A minibinder on the surface of MraZ

The binder covered a largely helical surface of MraZ, a transcriptional regulator from Alphaproteobacteria. Nonpolar side chains from the target's helices and an intervening loop made up much of this patch, together with several charged residues and the end of a strand.

Target sequence: MSLFLSSYENRLDTKGRISVPASFRSSVSNEKFAGVVLYRSFTHNCIEGLSMSRMEQLASATDKMGVFDDALDDLSAMLFADARPLAFDVTGRIVIPADLLQHAGITDRAVFVGRGNSFQIWNPDAFRAAQTQSLNNLRAARPNLKICE

Starting binder, 92 residues: GQKEKERIAKKIVGAIHDILFPKFVESAQEMHKKGFSKKEMRETLEEQFEFIILILAKVFFDMNNKHLIKAAASLDKQEFVNSVMKKFEKLQ

Modelled complex:
Amino acid sequence: MSLFLSSYENRLDTKGRISVPASFRSSVSNEKFAGVVLYRSFTHNCIEGLSMSRMEQLASATDKMGVFDDALDDLSAMLFADARPLAFDVTGRIVIPADLLQHAGITDRAVFVGRGNSFQIWNPDAFRAAQTQSLNNLRAARPNLKICE
Amino acid sequence: GQKEKERIAKKIVGAIHDILFPKFVESAQEMHKKGFSKKEMRETLEEQFEFIILILAKVFFDMNNKHLIKAAASLDKQEFVNSVMKKFEKLQ
């Protein structure tokens, strides 16, 4: 089970090459596929990231449903067509395709954000704005919430 | 206006939710027949919900409909799965 924690900011070169945080690489070190799977977030202007085995897990969970057979297969294929398996090079870098970078508004810097079973890659300014909004929403919903626990 | 489109999107997603709910209960019943523990069932239902929401978000994104995306993203996984498990247990 791959686990992605913490936030790490790294720089991209002009080809879109970026070092994947060592802890994220360690989280997938036992995978048959030495890399990560990226796709466009449909809810935020960021990139979603998973291990290959986690992507396989999600796909196989719907095989157990049975009740969504044909339509789900067609729609799932559309989702998988957007997903990009990106292998690590010998120094632990990936080359992020330009369309994913454009979707996320990433140019020369990106932040990797652990989300547990997955991670995200953000424009740093957009991440800080999103993080501020999330804290404000929590304070409005639960004024006594201890943020630093 | 935008408020009306938001209300319509919530109604559409609500209808989809209501269609999905009995199918998830059926999925729980099938897992139970196959010998899944309640913990395994809950975990699988969560994964199924996550994947279905991801698919809906993709479809709505391709339709360029931000209100439908927002409505789908607002559905609470834990609340939905808890309701499914509660209904499943009641039917036992």

The binder's second helix supplied most of the contacts, while its first lay against target M65, V67 and F68. Each variant made one swap in the parent sequence, meaning the best design up to that point. All structures and binding outcomes were computed predictions, not measurements.

The swap Q48->L replaced a second-helix glutamine that hydrogen-bonded to the backbone of target A61 and rested against A61 and M65. The variant was predicted to bind about as well as the parent sequence and was set aside. Leucine touched target A61, T62 and M65, so nonpolar contact may have made up for the lost bond.

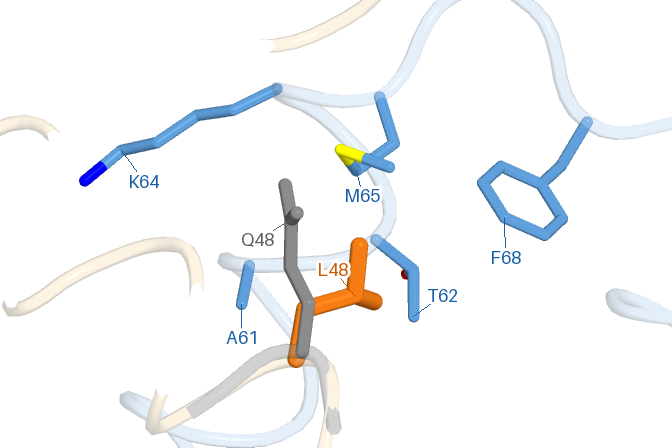
Q48->L is shown near target A61, T62 and M65, with the old side chain gray, the new one orange and target residues blue. Here and below, any dashes link polar atoms that lie close in one sampled model; the discussion ignores those that don't recur across predictions.

In the first helix, S27->T enlarged a serine that grazed target K64 and M65. Predicted binding fell, and the swap was dropped. The variant could not be placed reliably on the target; possibly there was no room for an extra methyl group.

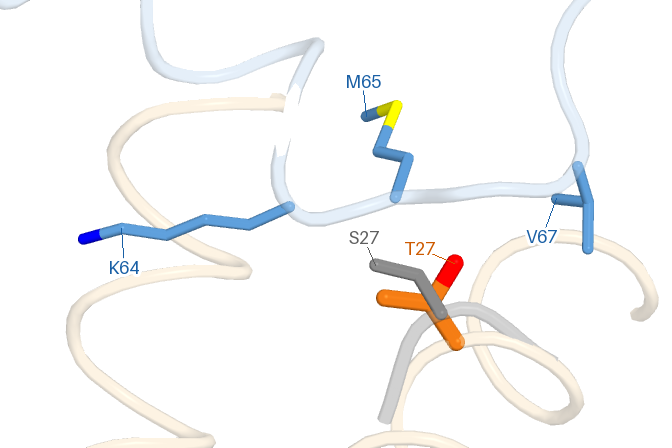
S27->T is shown with target K64, M65 and V67.

D62->T replaced a second-helix aspartate that only brushed target M78. This variant was a far weaker binder in the prediction, and aspartate stayed. No dependable bound structure emerged, and the aspartate's faint contact did not explain so large a loss.

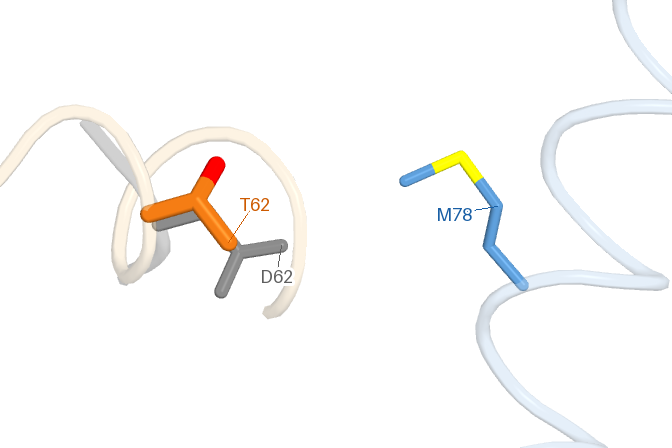
D62->T is shown beside target M78.

E47->D shortened a second-helix glutamate that formed a salt bridge with target R54 and lay against L58. The variant was predicted to bind better and became the parent sequence. Aspartate kept both contacts and added a hydrogen bond to target Q57, although binder F36 lost contact with target K64. The shorter side chain probably placed its polar end more suitably.

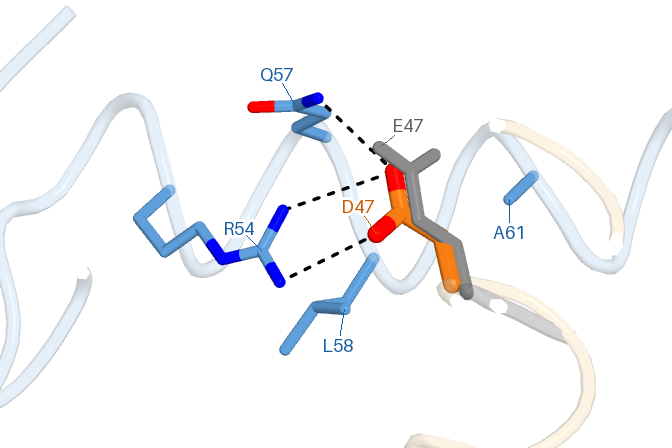
E47->D is shown with target R54, Q57 and L58.

D62->N removed the charge from the binder aspartate near target M78 while preserving its shape. The computed result was a loss relative to the parent sequence, which was retained. Asparagine likewise skimmed M78, and binder F24 gained contact with target F68. Both replacements at this position suggested that the negative charge mattered, though the contacts did not show why.

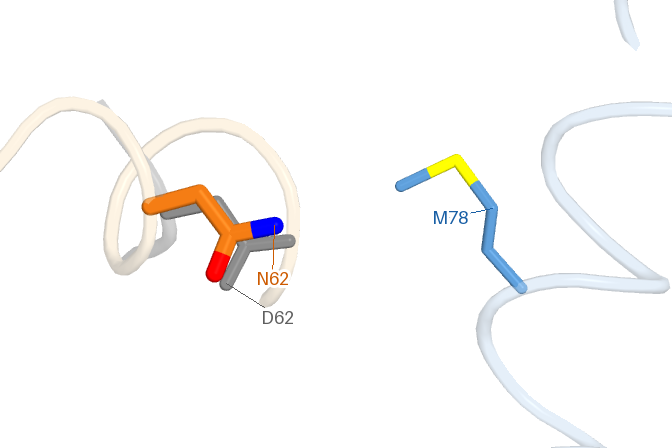
D62->N is shown beside target M78.

Q48->A trimmed the glutamine that now touched target A61, T62 and M65 and still bonded to the A61 backbone. The variant was a stronger predicted binder and was carried forward. Alanine touched the same three residues without the bond. In the first helix, F24 met target F68, E26 met V67, and S27 bonded to the M65 backbone, while binder K23, F51 and V59 each lost a contact. Since leucine had brought no gain in the earlier background, small size probably helped the binder settle against the target.

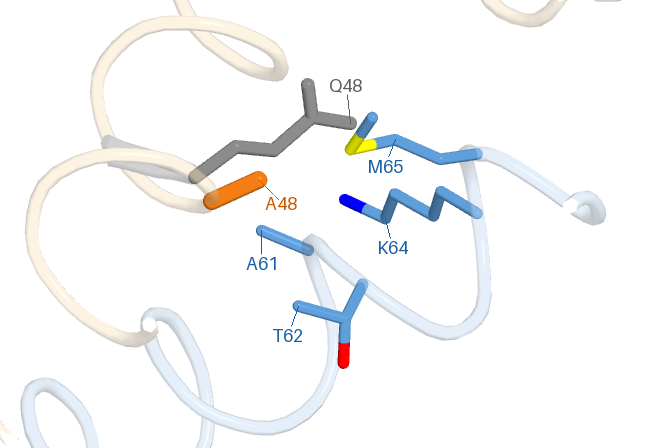
Q48->A is shown with target A61, T62, K64 and M65.

S27->G removed the serine side chain that now leaned on target M65 and bonded to its backbone. The variant was predicted to bind better and took over as the parent sequence. Glycine scarcely reached target M65 and V67, but binder K23 gained contact with V67 and a bond to its backbone, and binder M31 met M65. Binder L20 and A48 lost touch with target F68 and M65, respectively. Together with the threonine result, this suggested that less bulk let neighboring residues fit the target loop better.

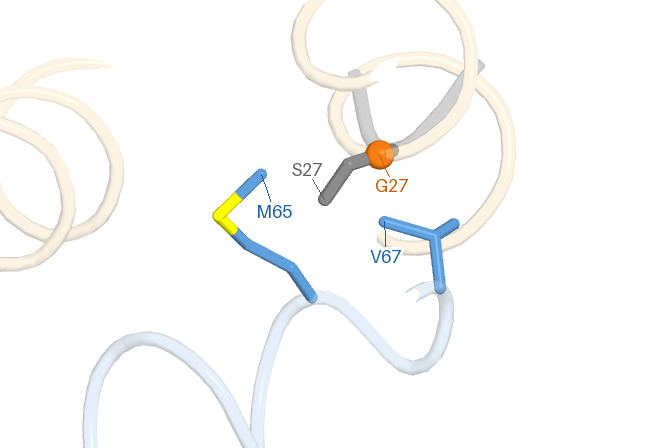
S27->G is shown with target M65 and V67.

K23->I replaced the first-helix lysine that touched target V67 and bonded to its backbone. The prediction was parity with the parent sequence, so lysine remained. Isoleucine lay against target V67 and F68, while binder A48 reached M65 and binder I52 reached L72. The added nonpolar contact may have offset the missing hydrogen bond.

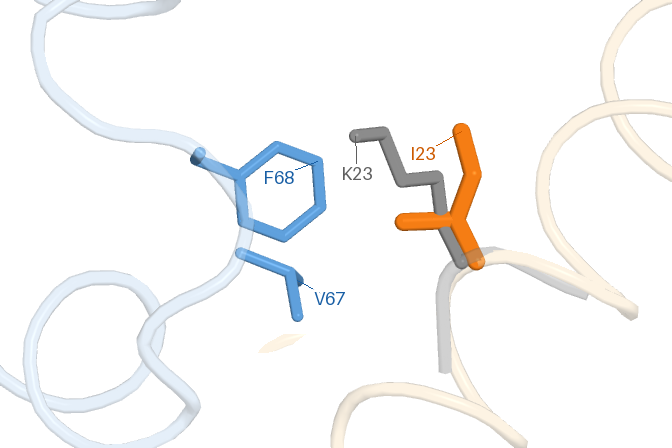
K23->I is shown with target V67 and F68.

L54->D put a carboxylate in place of a second-helix leucine seated against target Y39, F42 and L79. The variant was a far weaker predicted binder and was discarded. Aspartate hardly engaged those residues, and new contacts from binder K58 to target M78 and binder A73 to target T43 did not compensate. The likely costs were lost packing and a charge partly stripped of water among nonpolar groups.

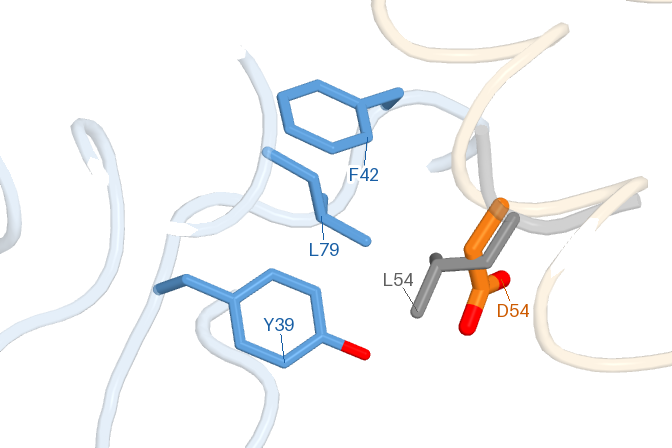
L54->D is shown with target Y39, F42 and L79.

K34->R exchanged a first-helix lysine that lightly touched target K64. The variant was expected to bind about as well and was not adopted. Arginine hydrogen-bonded to the K64 backbone, but such a bond may add little where water competes for the same groups.

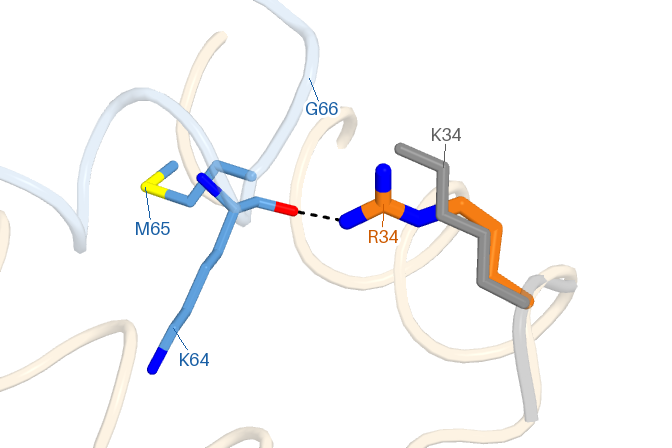
K34->R is shown with target K64, M65 and G66.

E30->P replaced a first-helix glutamate in faint contact with target M65 and V67. Computed binding was level with the parent sequence, which stood. Proline grazed target K64 and M65, and binder K23 and M31 lost their packing against V67 and M65. Proline often disturbs helices, and the contacts did not explain its tolerance here.

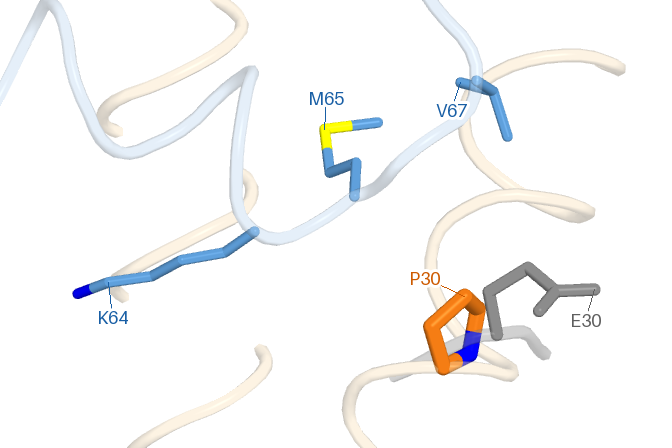
E30->P is shown with target K64, M65 and V67.

F51->V shrank a second-helix phenylalanine that spanned target L58, A59, S76, L79 and F80. The variant was a roughly equal binder in the prediction and was not kept. Valine reached only L58 and F80. Binder A48 regained target M65, while binder D47, I52 and L54 each lost an interaction. The remaining nonpolar contact may have sufficed.

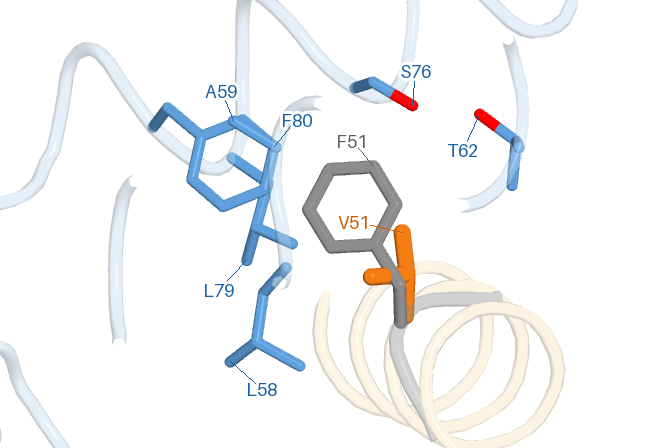
F51->V is shown with target L58, A59, S76, L79 and F80.

E89->D shortened a fourth-helix glutamate with no lasting target contact. The variant was predicted to bind about as well, leaving the parent sequence unchanged. Aspartate also stayed off the interface, presumably the reason it made little difference.

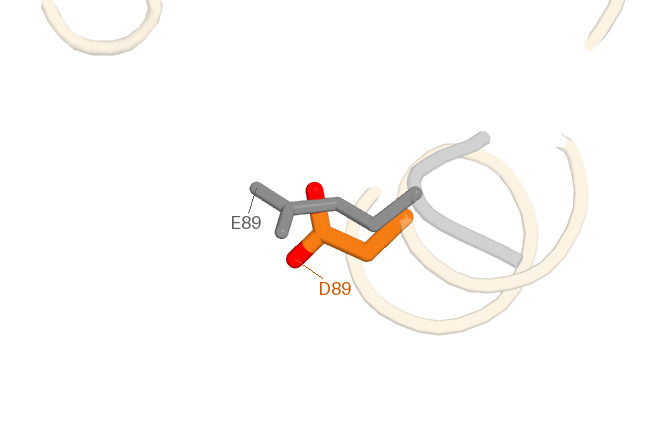
E89->D is shown with no target residue close enough to draw.

K34->G removed the binder lysine that brushed target K64. The computed result was again parity, and lysine was retained. Glycine made no persistent contact, which, alongside the arginine result, implied that this side chain contributed little.

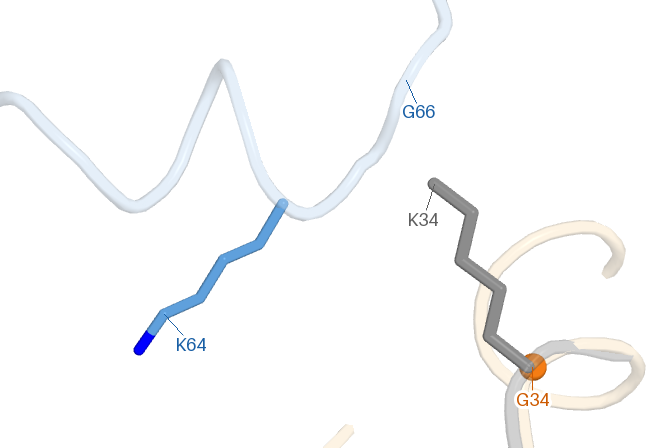
K34->G is shown with target K64 and G66.

D47->N neutralized the aspartate that paired with target R54, bonded to Q57 and touched L58. The variant was a comparably effective predicted binder, and aspartate stayed. Asparagine hydrogen-bonded to R54 and lay against Q57 and L58. Given the earlier gain over glutamate, length seemed to matter more than charge.

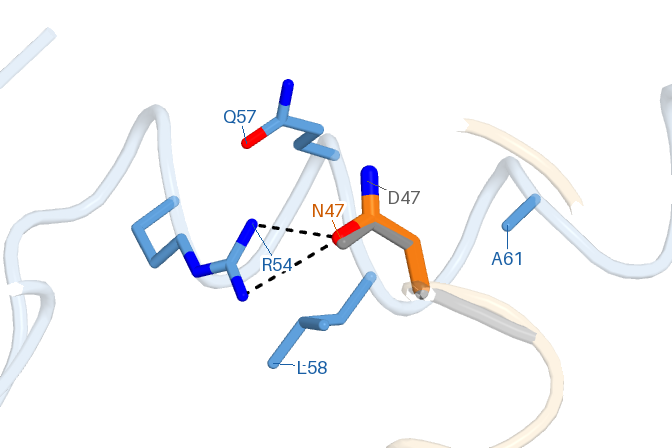
D47->N is shown with target R54, Q57 and L58.

F61->S removed a second-helix ring resting on target R40, F42 and H103. The variant was predicted to bind about as well and was set aside. Serine touched F42 and hydrogen-bonded to R40, and binder D62 gained a salt bridge with R40. Polar interactions apparently stood in for the lost packing.

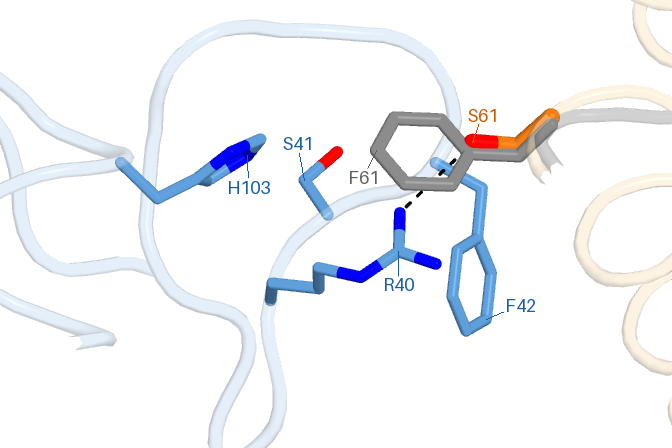
F61->S is shown with target R40, F42 and H103.

F61->W enlarged the same ring beside target R40, F42 and H103. Predicted binding roughly matched that of the parent sequence, which was kept. Tryptophan preserved those contacts, and binder K58 reached target M78. The site seemed to accept extra bulk without rewarding it.

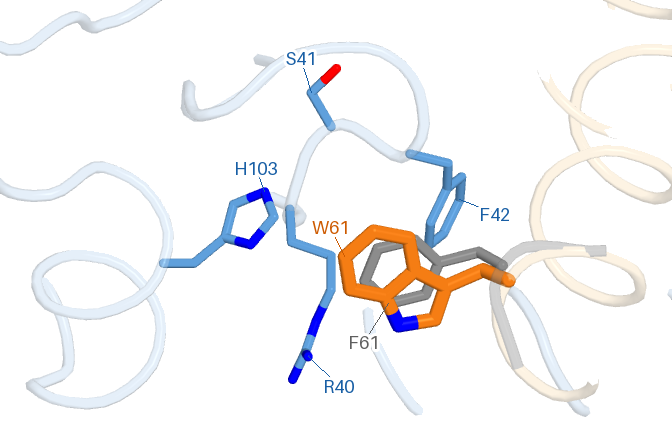
F61->W is shown with target R40, F42 and H103.

The best design overall carried E47->D, Q48->A and S27->G. It had a confidently modelled interface and was predicted to bind far better than the starting binder.

Final sequence: GQKEKERIAKKIVGAIHDILFPKFVEGAQEMHKKGFSKKEMRETLEDAFEFIILILAKVFFDMNNKHLIKAAASLDKQEFVNSVMKKFEKLQ

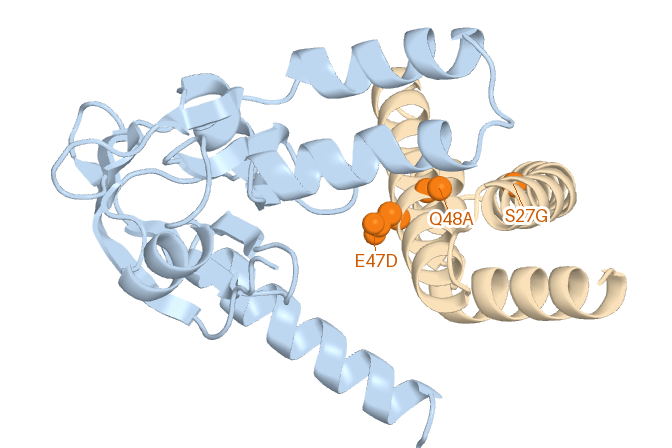
The final complex is shown with the target pale blue, the binder pale orange and the side chains that differ from the start as orange spheres.

The predictions favored a binder whose second helix presented a nonpolar face, including F51, L54 and I55, to the patch around target Y39, F42, L58, L75, L79 and F80. Leucine suited binder position 54, whereas 51 accepted a smaller hydrophobic residue and 61 accepted either an aromatic ring or serine. Position 47 did best with a short polar side chain facing target R54 and Q57, beside the salt bridge from binder E50 to R54. Near target M65, the predictions favored alanine at 48 and glycine at 27, with binder K23, F24, E26 and M31 covering target M65, V67 and F68. The swaps tried at 23, 30, 34 and 89 mattered little. The changes to avoid, by these predictions, were a carboxylate at 54, added bulk at 27 and loss of the aspartate at 62.